Q: The target is a Fur-family ferric uptake regulator from Rhodomicrobium.

Target sequence: MSTSFTAFPPKDHDHCACLNTALGRAKARCNEQGIKWTALREQVFLEVATSHKPVSAYDLIDVLAKNGKRVAPVSIYRILDVLQSAGLVHRLESRNAFFACMADHGSAAHTITLVCEDCDRVIEAAAPEALQAIAAAAKAANFMMRHTVVEVSGLCADCAAREAPSC

Starting minibinder: GRRRRRRRWRAEIRIYLYDEETGSRISAVGEFDRRTGDLELSVRLNARARRNPSALAFAIRAVLAVVRVLLRR

This is the structural model for those sequences.
């Protein structure tokens, strides 16, 4: 994993294999937590997971409607809440949108979110030293960390190459 | 207009730290320029977070920890 905010996988890697692994993990995690894995929850998860861009609730409503499924906005938010509580999706705070967790959801999966400002692609990058330093500072400050979100926006390598100045 | 002035050497770091049980919220936004090394930092502490005298230093350390990762070679 790169330490820069531009480390994105090549577009031509086998995305179907990554999605099947993520789906298997999602089902297993819901089963462990006693969360029902419904067809609609699976469909929403897969729509979020197939997108490399953050997906809003309204994006999901539109995509589901194209597939013949009309879902009220309140239902989409409830599904997203369930998926988020299970650790399967994360909210991108700066954009009010969602992306799928592709990392193994263990205590060792300490990641930061990298967002490209041009193409809106999002990845999770391992940053255990940074998160450990944040946790140590919180302990020294007697601050109990319940929720920590770290987002970094910049340009991915593809977008940075397009913006390279001629000089 | 000014959005075109963001360059490949600039990063915006957003850190949100909150505890819904106590109501404490800390948000920190850093604008880091890798070319110059400059860091521009804004920190918001709600009233509950401000009761902790170390909260500001914590927020600054948190942003710097992310900056260190971005600079690692």

A: All structures and binding effects here are predictions from modelled interfaces, not measurements.

Q: With the starting design as the template, what does I13D do?

A: It is expected to make a weaker binder. Ile13, on the binder's first strand, rests against the target's Val152, whereas the aspartate variant cannot be placed reliably. A charge is probably costly beside that hydrophobic side chain.

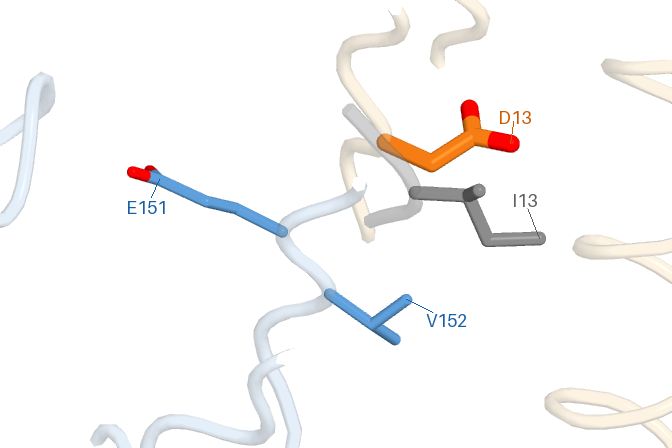
I13D beside target Glu151 and Val152, with the old side chain gray, the new one orange and target residues blue. In every panel, a dashed line is a polar contact in that particular model; a bond that most other predictions lack is treated as absent in the text.

Q: What about D19E with V69I?

A: This variant is also expected to be a weaker binder. In the template, Asp19 on the first strand forms a salt bridge with target Arg146, and Val69 on the third helix meets target Ala130. Each change adds just one carbon, yet the modelled complex becomes uncertain. Neither can be blamed alone.

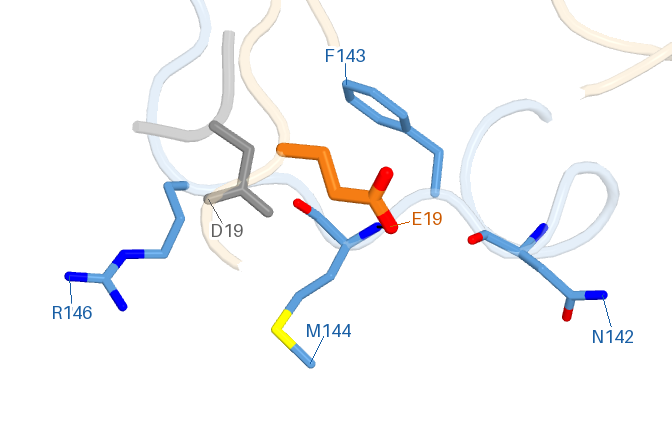
D19E near target Asn142, Phe143, Met144 and Arg146.

Q: And R6K with R8K, in the first helix?

A: Predicted binding is about the same, so the template stays. Binder position 6 loses its salt bridge to target Glu117, while position 8 still only grazes target Leu155 and Glu163. Binder Arg14 gains contact with target Ser94. That salt bridge seems dispensable here.

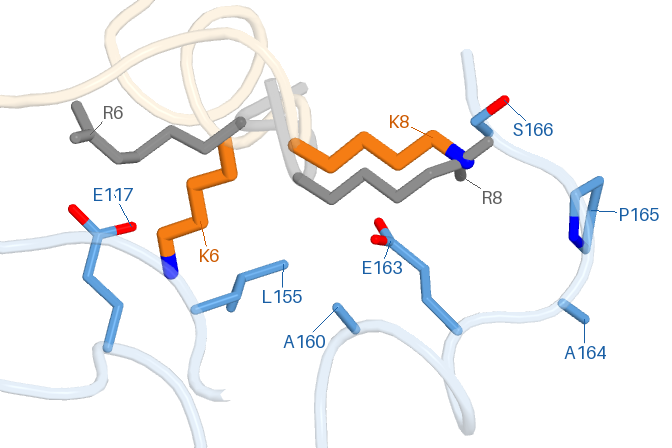
R6K and R8K with target residues including Glu117, Leu155 and Glu163.

Q: How does I13L with R72F fare?

A: It should be a comparable binder, by the predictions, and is not kept. Binder Leu13 only skims target Val152 and its neighbors, and Phe72 loses the arginine's faint contact with target Glu129. Unlike aspartate, leucine keeps position 13 hydrophobic, which may be why it is tolerated.

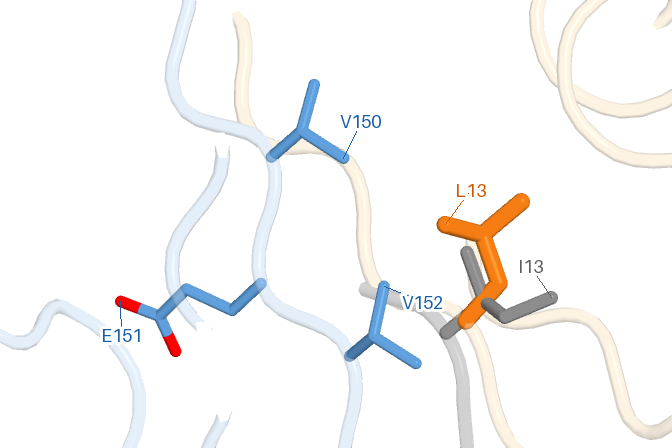
I13L beside target Val150, Glu151 and Val152.

Q: What happens with F58Q?

A: A weaker binder is expected. Phe58, on the binder's third helix, lies across the target's Ile134, Ala137, Ala138 and Phe143. With glutamine, no dependable arrangement emerges, likely because a polar amide is a poor cover for such a nonpolar patch.

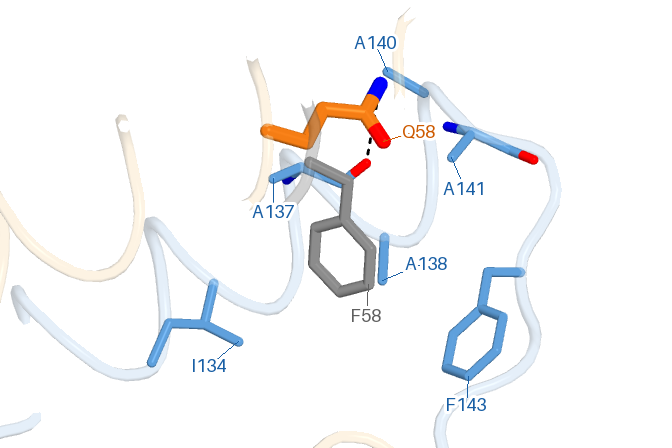
F58Q with target residues including Ile134, Ala137, Ala138 and Phe143.

Q: And R72K?

A: Little difference in binding is predicted, and the template is unchanged. Arg72 on the binder's third helix merely brushes target Glu129, and lysine makes no lasting contact. Since phenylalanine is tolerated too, this position looks peripheral.

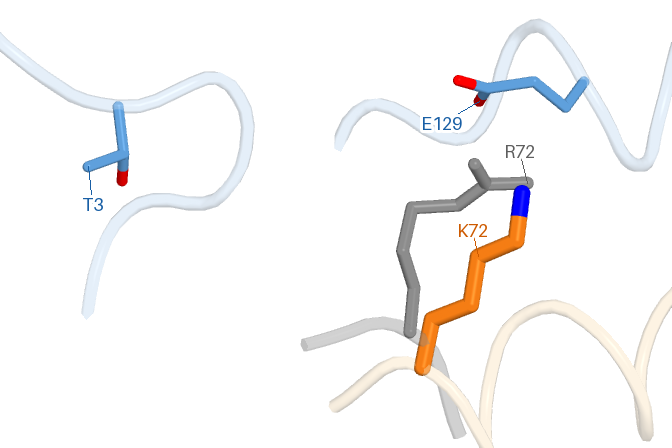
R72K with target Thr3 and Glu129.

Q: What does V66Y do, on the same helix?

A: The variant is expected to be a weaker binder. Binder Val66 sits against target Val150, and with tyrosine the chains have no convincing fit. The large ring and its hydroxyl may not suit a snug hydrophobic space.

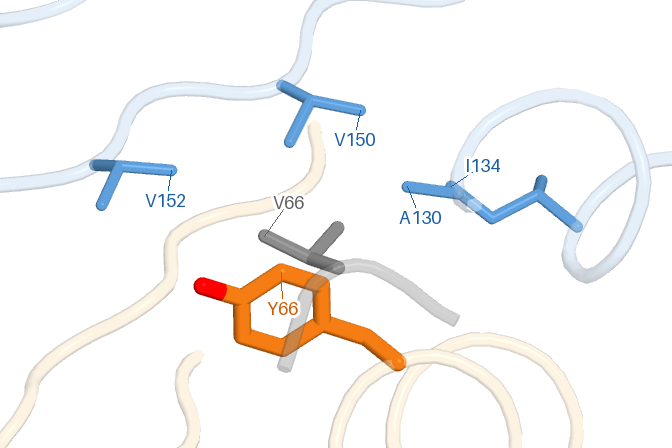
V66Y among target Ala130, Ile134, Val150 and Val152.

Q: What about Y18S together with R61Q?

A: This one is expected to be a stronger binder, and it becomes the template. On the binder's first strand, Ser18 gives up the ring's contact with target His147, but its backbone now hydrogen-bonds to target Arg146 as well as His147. On the third helix, Gln61 touches target Ala137 more lightly than arginine does.

Binder Leu17 and Asp19 also gain contacts with target Phe143 and Met144, respectively. A smaller residue may let the strands pair more closely, though the effects of the two changes cannot be separated.

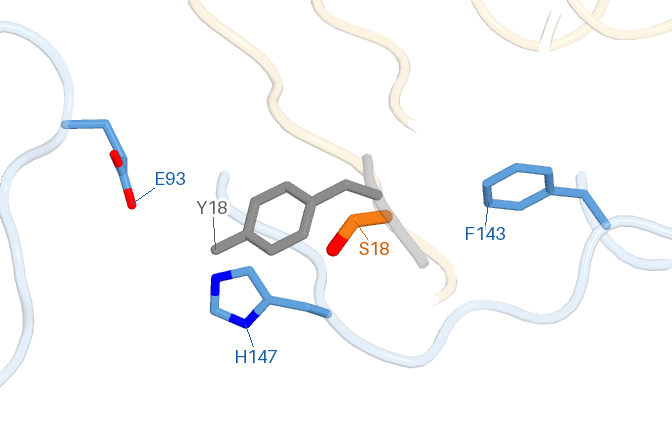
Y18S near target Glu93, Phe143 and His147.

Q: How does that template respond to R5S and A65I?

A: The result is expected to be a stronger binder, so both changes are carried forward. Position 5, in the binder's first helix, has no consistent target contact either way. On the third helix, Ala65 reaches only target Ala130, whereas Ile65 also covers Ala133 and Ile134. Fuller hydrophobic packing against that target helix is a plausible reason, although A65I is not tested alone.

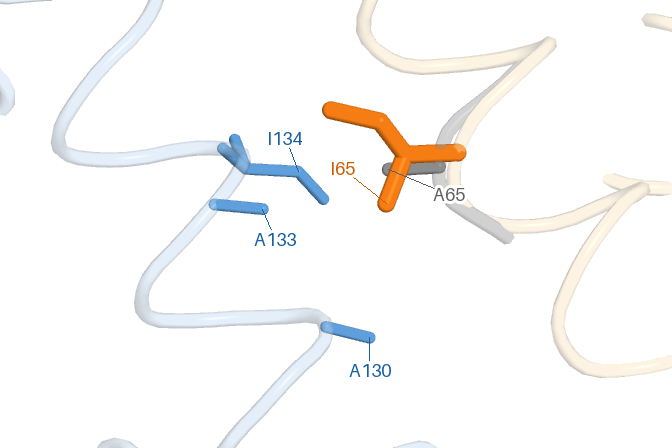
A65I beside target Ala130, Ala133 and Ile134.

Q: And R14K with I26V?

A: A much weaker binder is expected. Yet Lys14, on the binder's first strand, keeps the contact with target Ser94 and the backbone hydrogen bond to Glu151, and Val26, on the second strand, still meets target Phe143. Binder Phe58 and Arg34 lose touch with target Ala141 and Met1, respectively, but the contacts do not readily explain so large a drop.

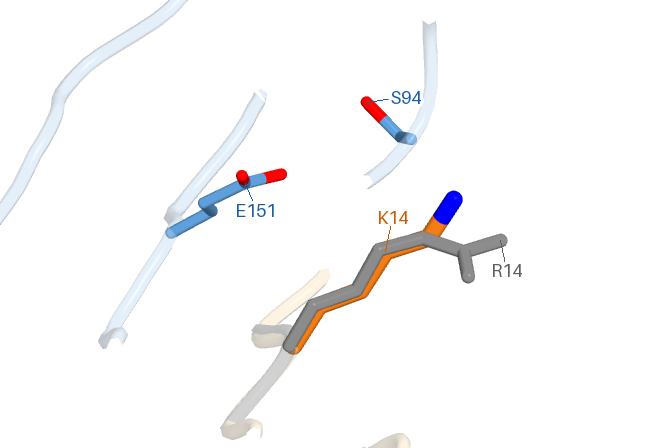
R14K with target Ser94 and Glu151.

Q: What comes of A62I with L70Q?

A: This too is expected to be a far weaker binder. In the template's third helix, Ala62 contacts target Ile134, and Leu70 contacts target Met1 and Val152. The variant's position on the target is unresolved. Crowding at 62, added polarity at 70, or both could be responsible.

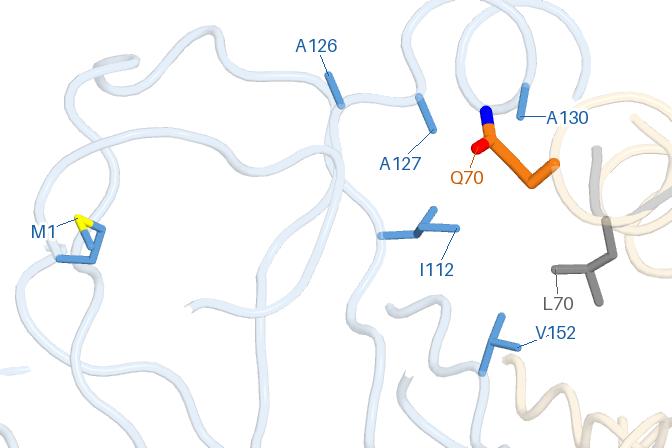
L70Q with target residues including Met1, Ile112 and Val152.

Q: What about R7M with S18Q?

A: The pair is predicted to give a weaker binder. Arg7, in the binder's first helix, lies against target Glu117 and Leu155 and forms a salt bridge with Glu163; methionine maintains none of this. Binder Gln18 keeps serine's backbone hydrogen bonds. That points toward the lost positive charge beside an acidic patch, without clearing S18Q.

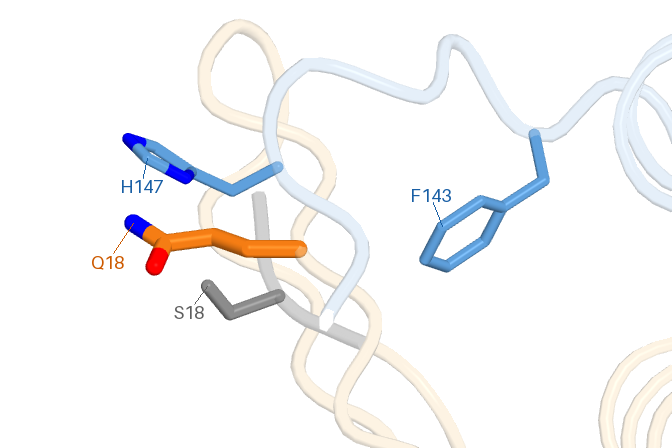
S18Q near target Phe143 and His147.

Q: What is the effect of F58T with A62V?

A: This variant is expected to be a far weaker binder. In the template, Phe58 spans the target's Ile134, Ala137, Ala138, Ala141 and Phe143, and binder Ala62, one helical turn along, also meets Ile134. With both changed, the binder cannot be positioned with any certainty. Threonine may be too small and polar to cover that patch, and valine may crowd Ile134, but their effects cannot be told apart.

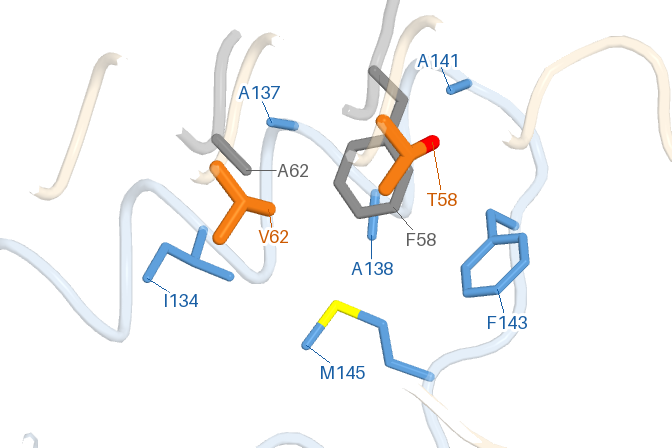
F58T and A62V with target Ile134, Ala137, Ala138, Ala141, Phe143 and Met145.

Q: And D19H by itself?

A: It is expected to be a weaker binder. Binder His19 still touches target Met144 and Arg146, but the salt bridge to Arg146 is gone, as would follow from a mostly neutral side chain. Binder Ser24 and Val66 also lose their respective contacts with target Phe143 and Val150. The missing negative charge probably contributes.

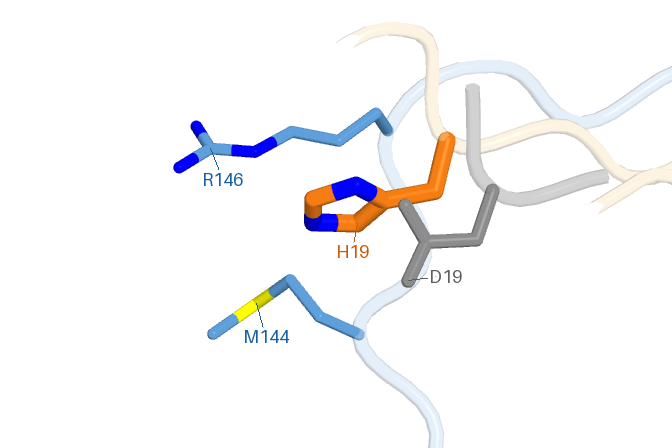
D19H beside target Met144 and Arg146.

Q: How do R34Y and L70M do together?

A: The expectation is again a weaker binder. Arg34, in a binder loop, and Leu70 both touch target Met1 in the template. Neither replacement does, although binder Met70 still meets target Val152. Leucine's branched shape may fit better, but the cost cannot be assigned to either change.

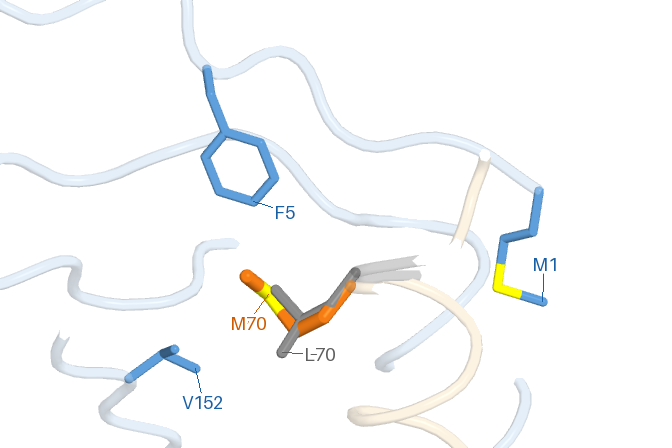
L70M with target Met1, Phe5 and Val152.

Q: What does V69W do?

A: It is expected to make a stronger binder, and this variant becomes the template. Binder Val69 hardly reaches target Ala130, while tryptophan spreads over the target's Ile112, Leu114, Ala125, Ala127 and Ala130. As the only change, it earns the credit. Its broad ring probably fills a hydrophobic hollow that small branched side chains cannot span.

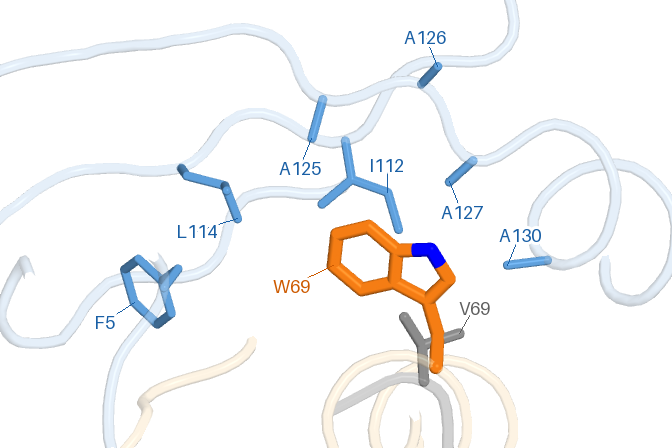
V69W among target residues including Ile112, Leu114, Ala125, Ala127 and Ala130.

Q: And R34V with F58L?

A: This variant is expected to bind about as well as the template, which stays. Binder Leu58 keeps target Ala137, Ala138, Ala141 and Phe143 but loses Ile134 and Met145. In the loop, Val34 settles against target Thr3, which arginine only grazes. An aromatic ring at 58 thus seems optional, though R34V could be masking a cost.

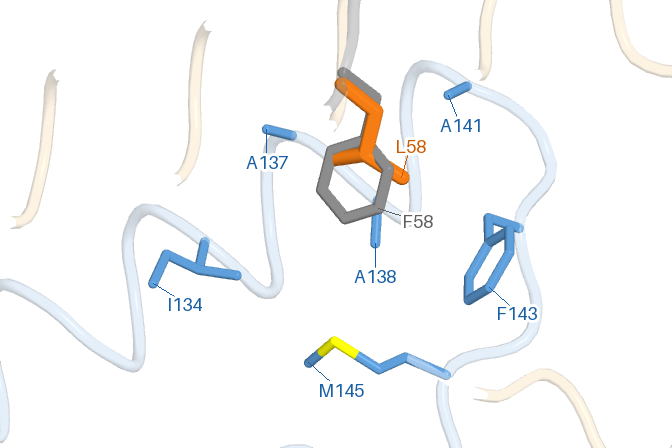
F58L with target Ile134, Ala137, Ala138, Ala141, Phe143 and Met145.

Q: What about F58Y with I65L?

A: A weaker binder is predicted, so neither change is kept. Binder Tyr58 retains most of phenylalanine's contacts but loses target Ala141, and Leu65 holds target Ala133 and Ile134 but loses Ala130. The hydroxyl may sit poorly on a nonpolar surface, or leucine's different branching may loosen the fit.

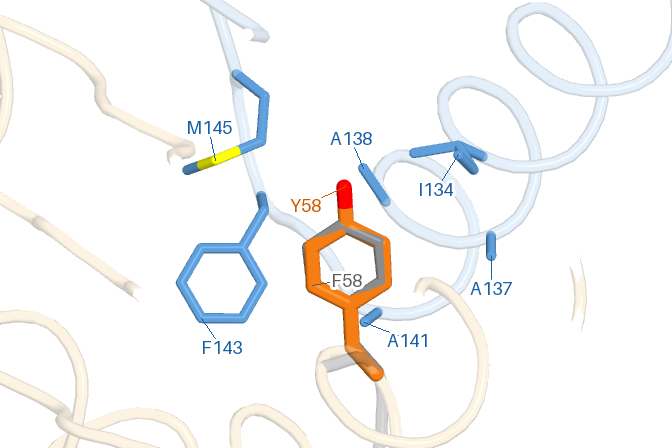
F58Y with target Ile134, Ala137, Ala138, Ala141, Phe143 and Met145.

Q: Which design comes out best overall?

A: The template carrying R5S, Y18S, R61Q, A65I and V69W. It is expected to be a much stronger binder than the starting design, and its interface is modelled with confidence.

Final sequence: GRRRSRRRWRAEIRIYLSDEETGSRISAVGEFDRRTGDLELSVRLNARARRNPSALAFAIQAVLIVVRWLLRR

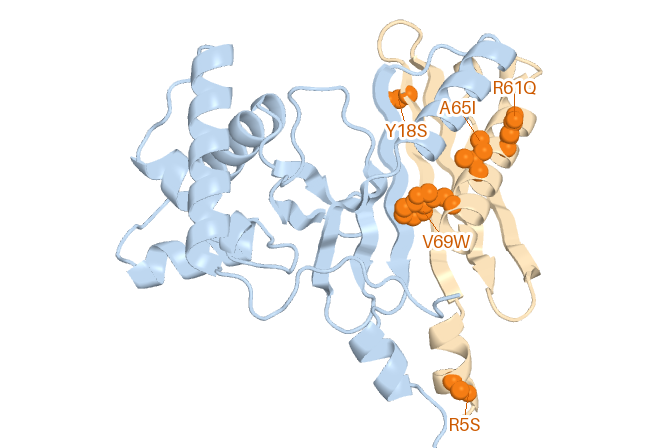
The whole final complex, with the target pale blue, the binder pale orange and side chains that differ from the start as orange spheres.

Q: So what does this target want from a binder?

A: The predictions favor a paired strand with a hydrophobic helix face alongside it. Binder residues 12, 14, 16 and 18 make backbone hydrogen bonds along the target strand from Ser153 to Arg146. Between them, binder Ile13, Ile15 and Leu17 supply nonpolar packing. Serine is favored at 18, at least together with Gln61, and aspartate is preferred to histidine at 19, although in the final model the salt bridge to target Arg146 comes from binder Glu21.

On the binder's third helix, the predictions favor a sizable nonpolar residue at 58, either phenylalanine or leucine, along with small Ala62, branched Ile65, compact Val66 and Leu70. The clearest single gain is a large ring at 69, reaching target Ile112 and Leu114. At the edge, binder Arg7 appears useful against the target's Glu117, Asp118 and Glu163, while binder positions 6, 8 and 72 tolerate the replacements tried.

They disfavor aspartate at 13, glutamine at 58 and tyrosine at 66. From paired changes only, they also caution against enlarging Ala62, replacing Leu70 or putting a hydroxyl at 58. Even conservative pairs, such as R14K with I26V, can sharply weaken predicted binding.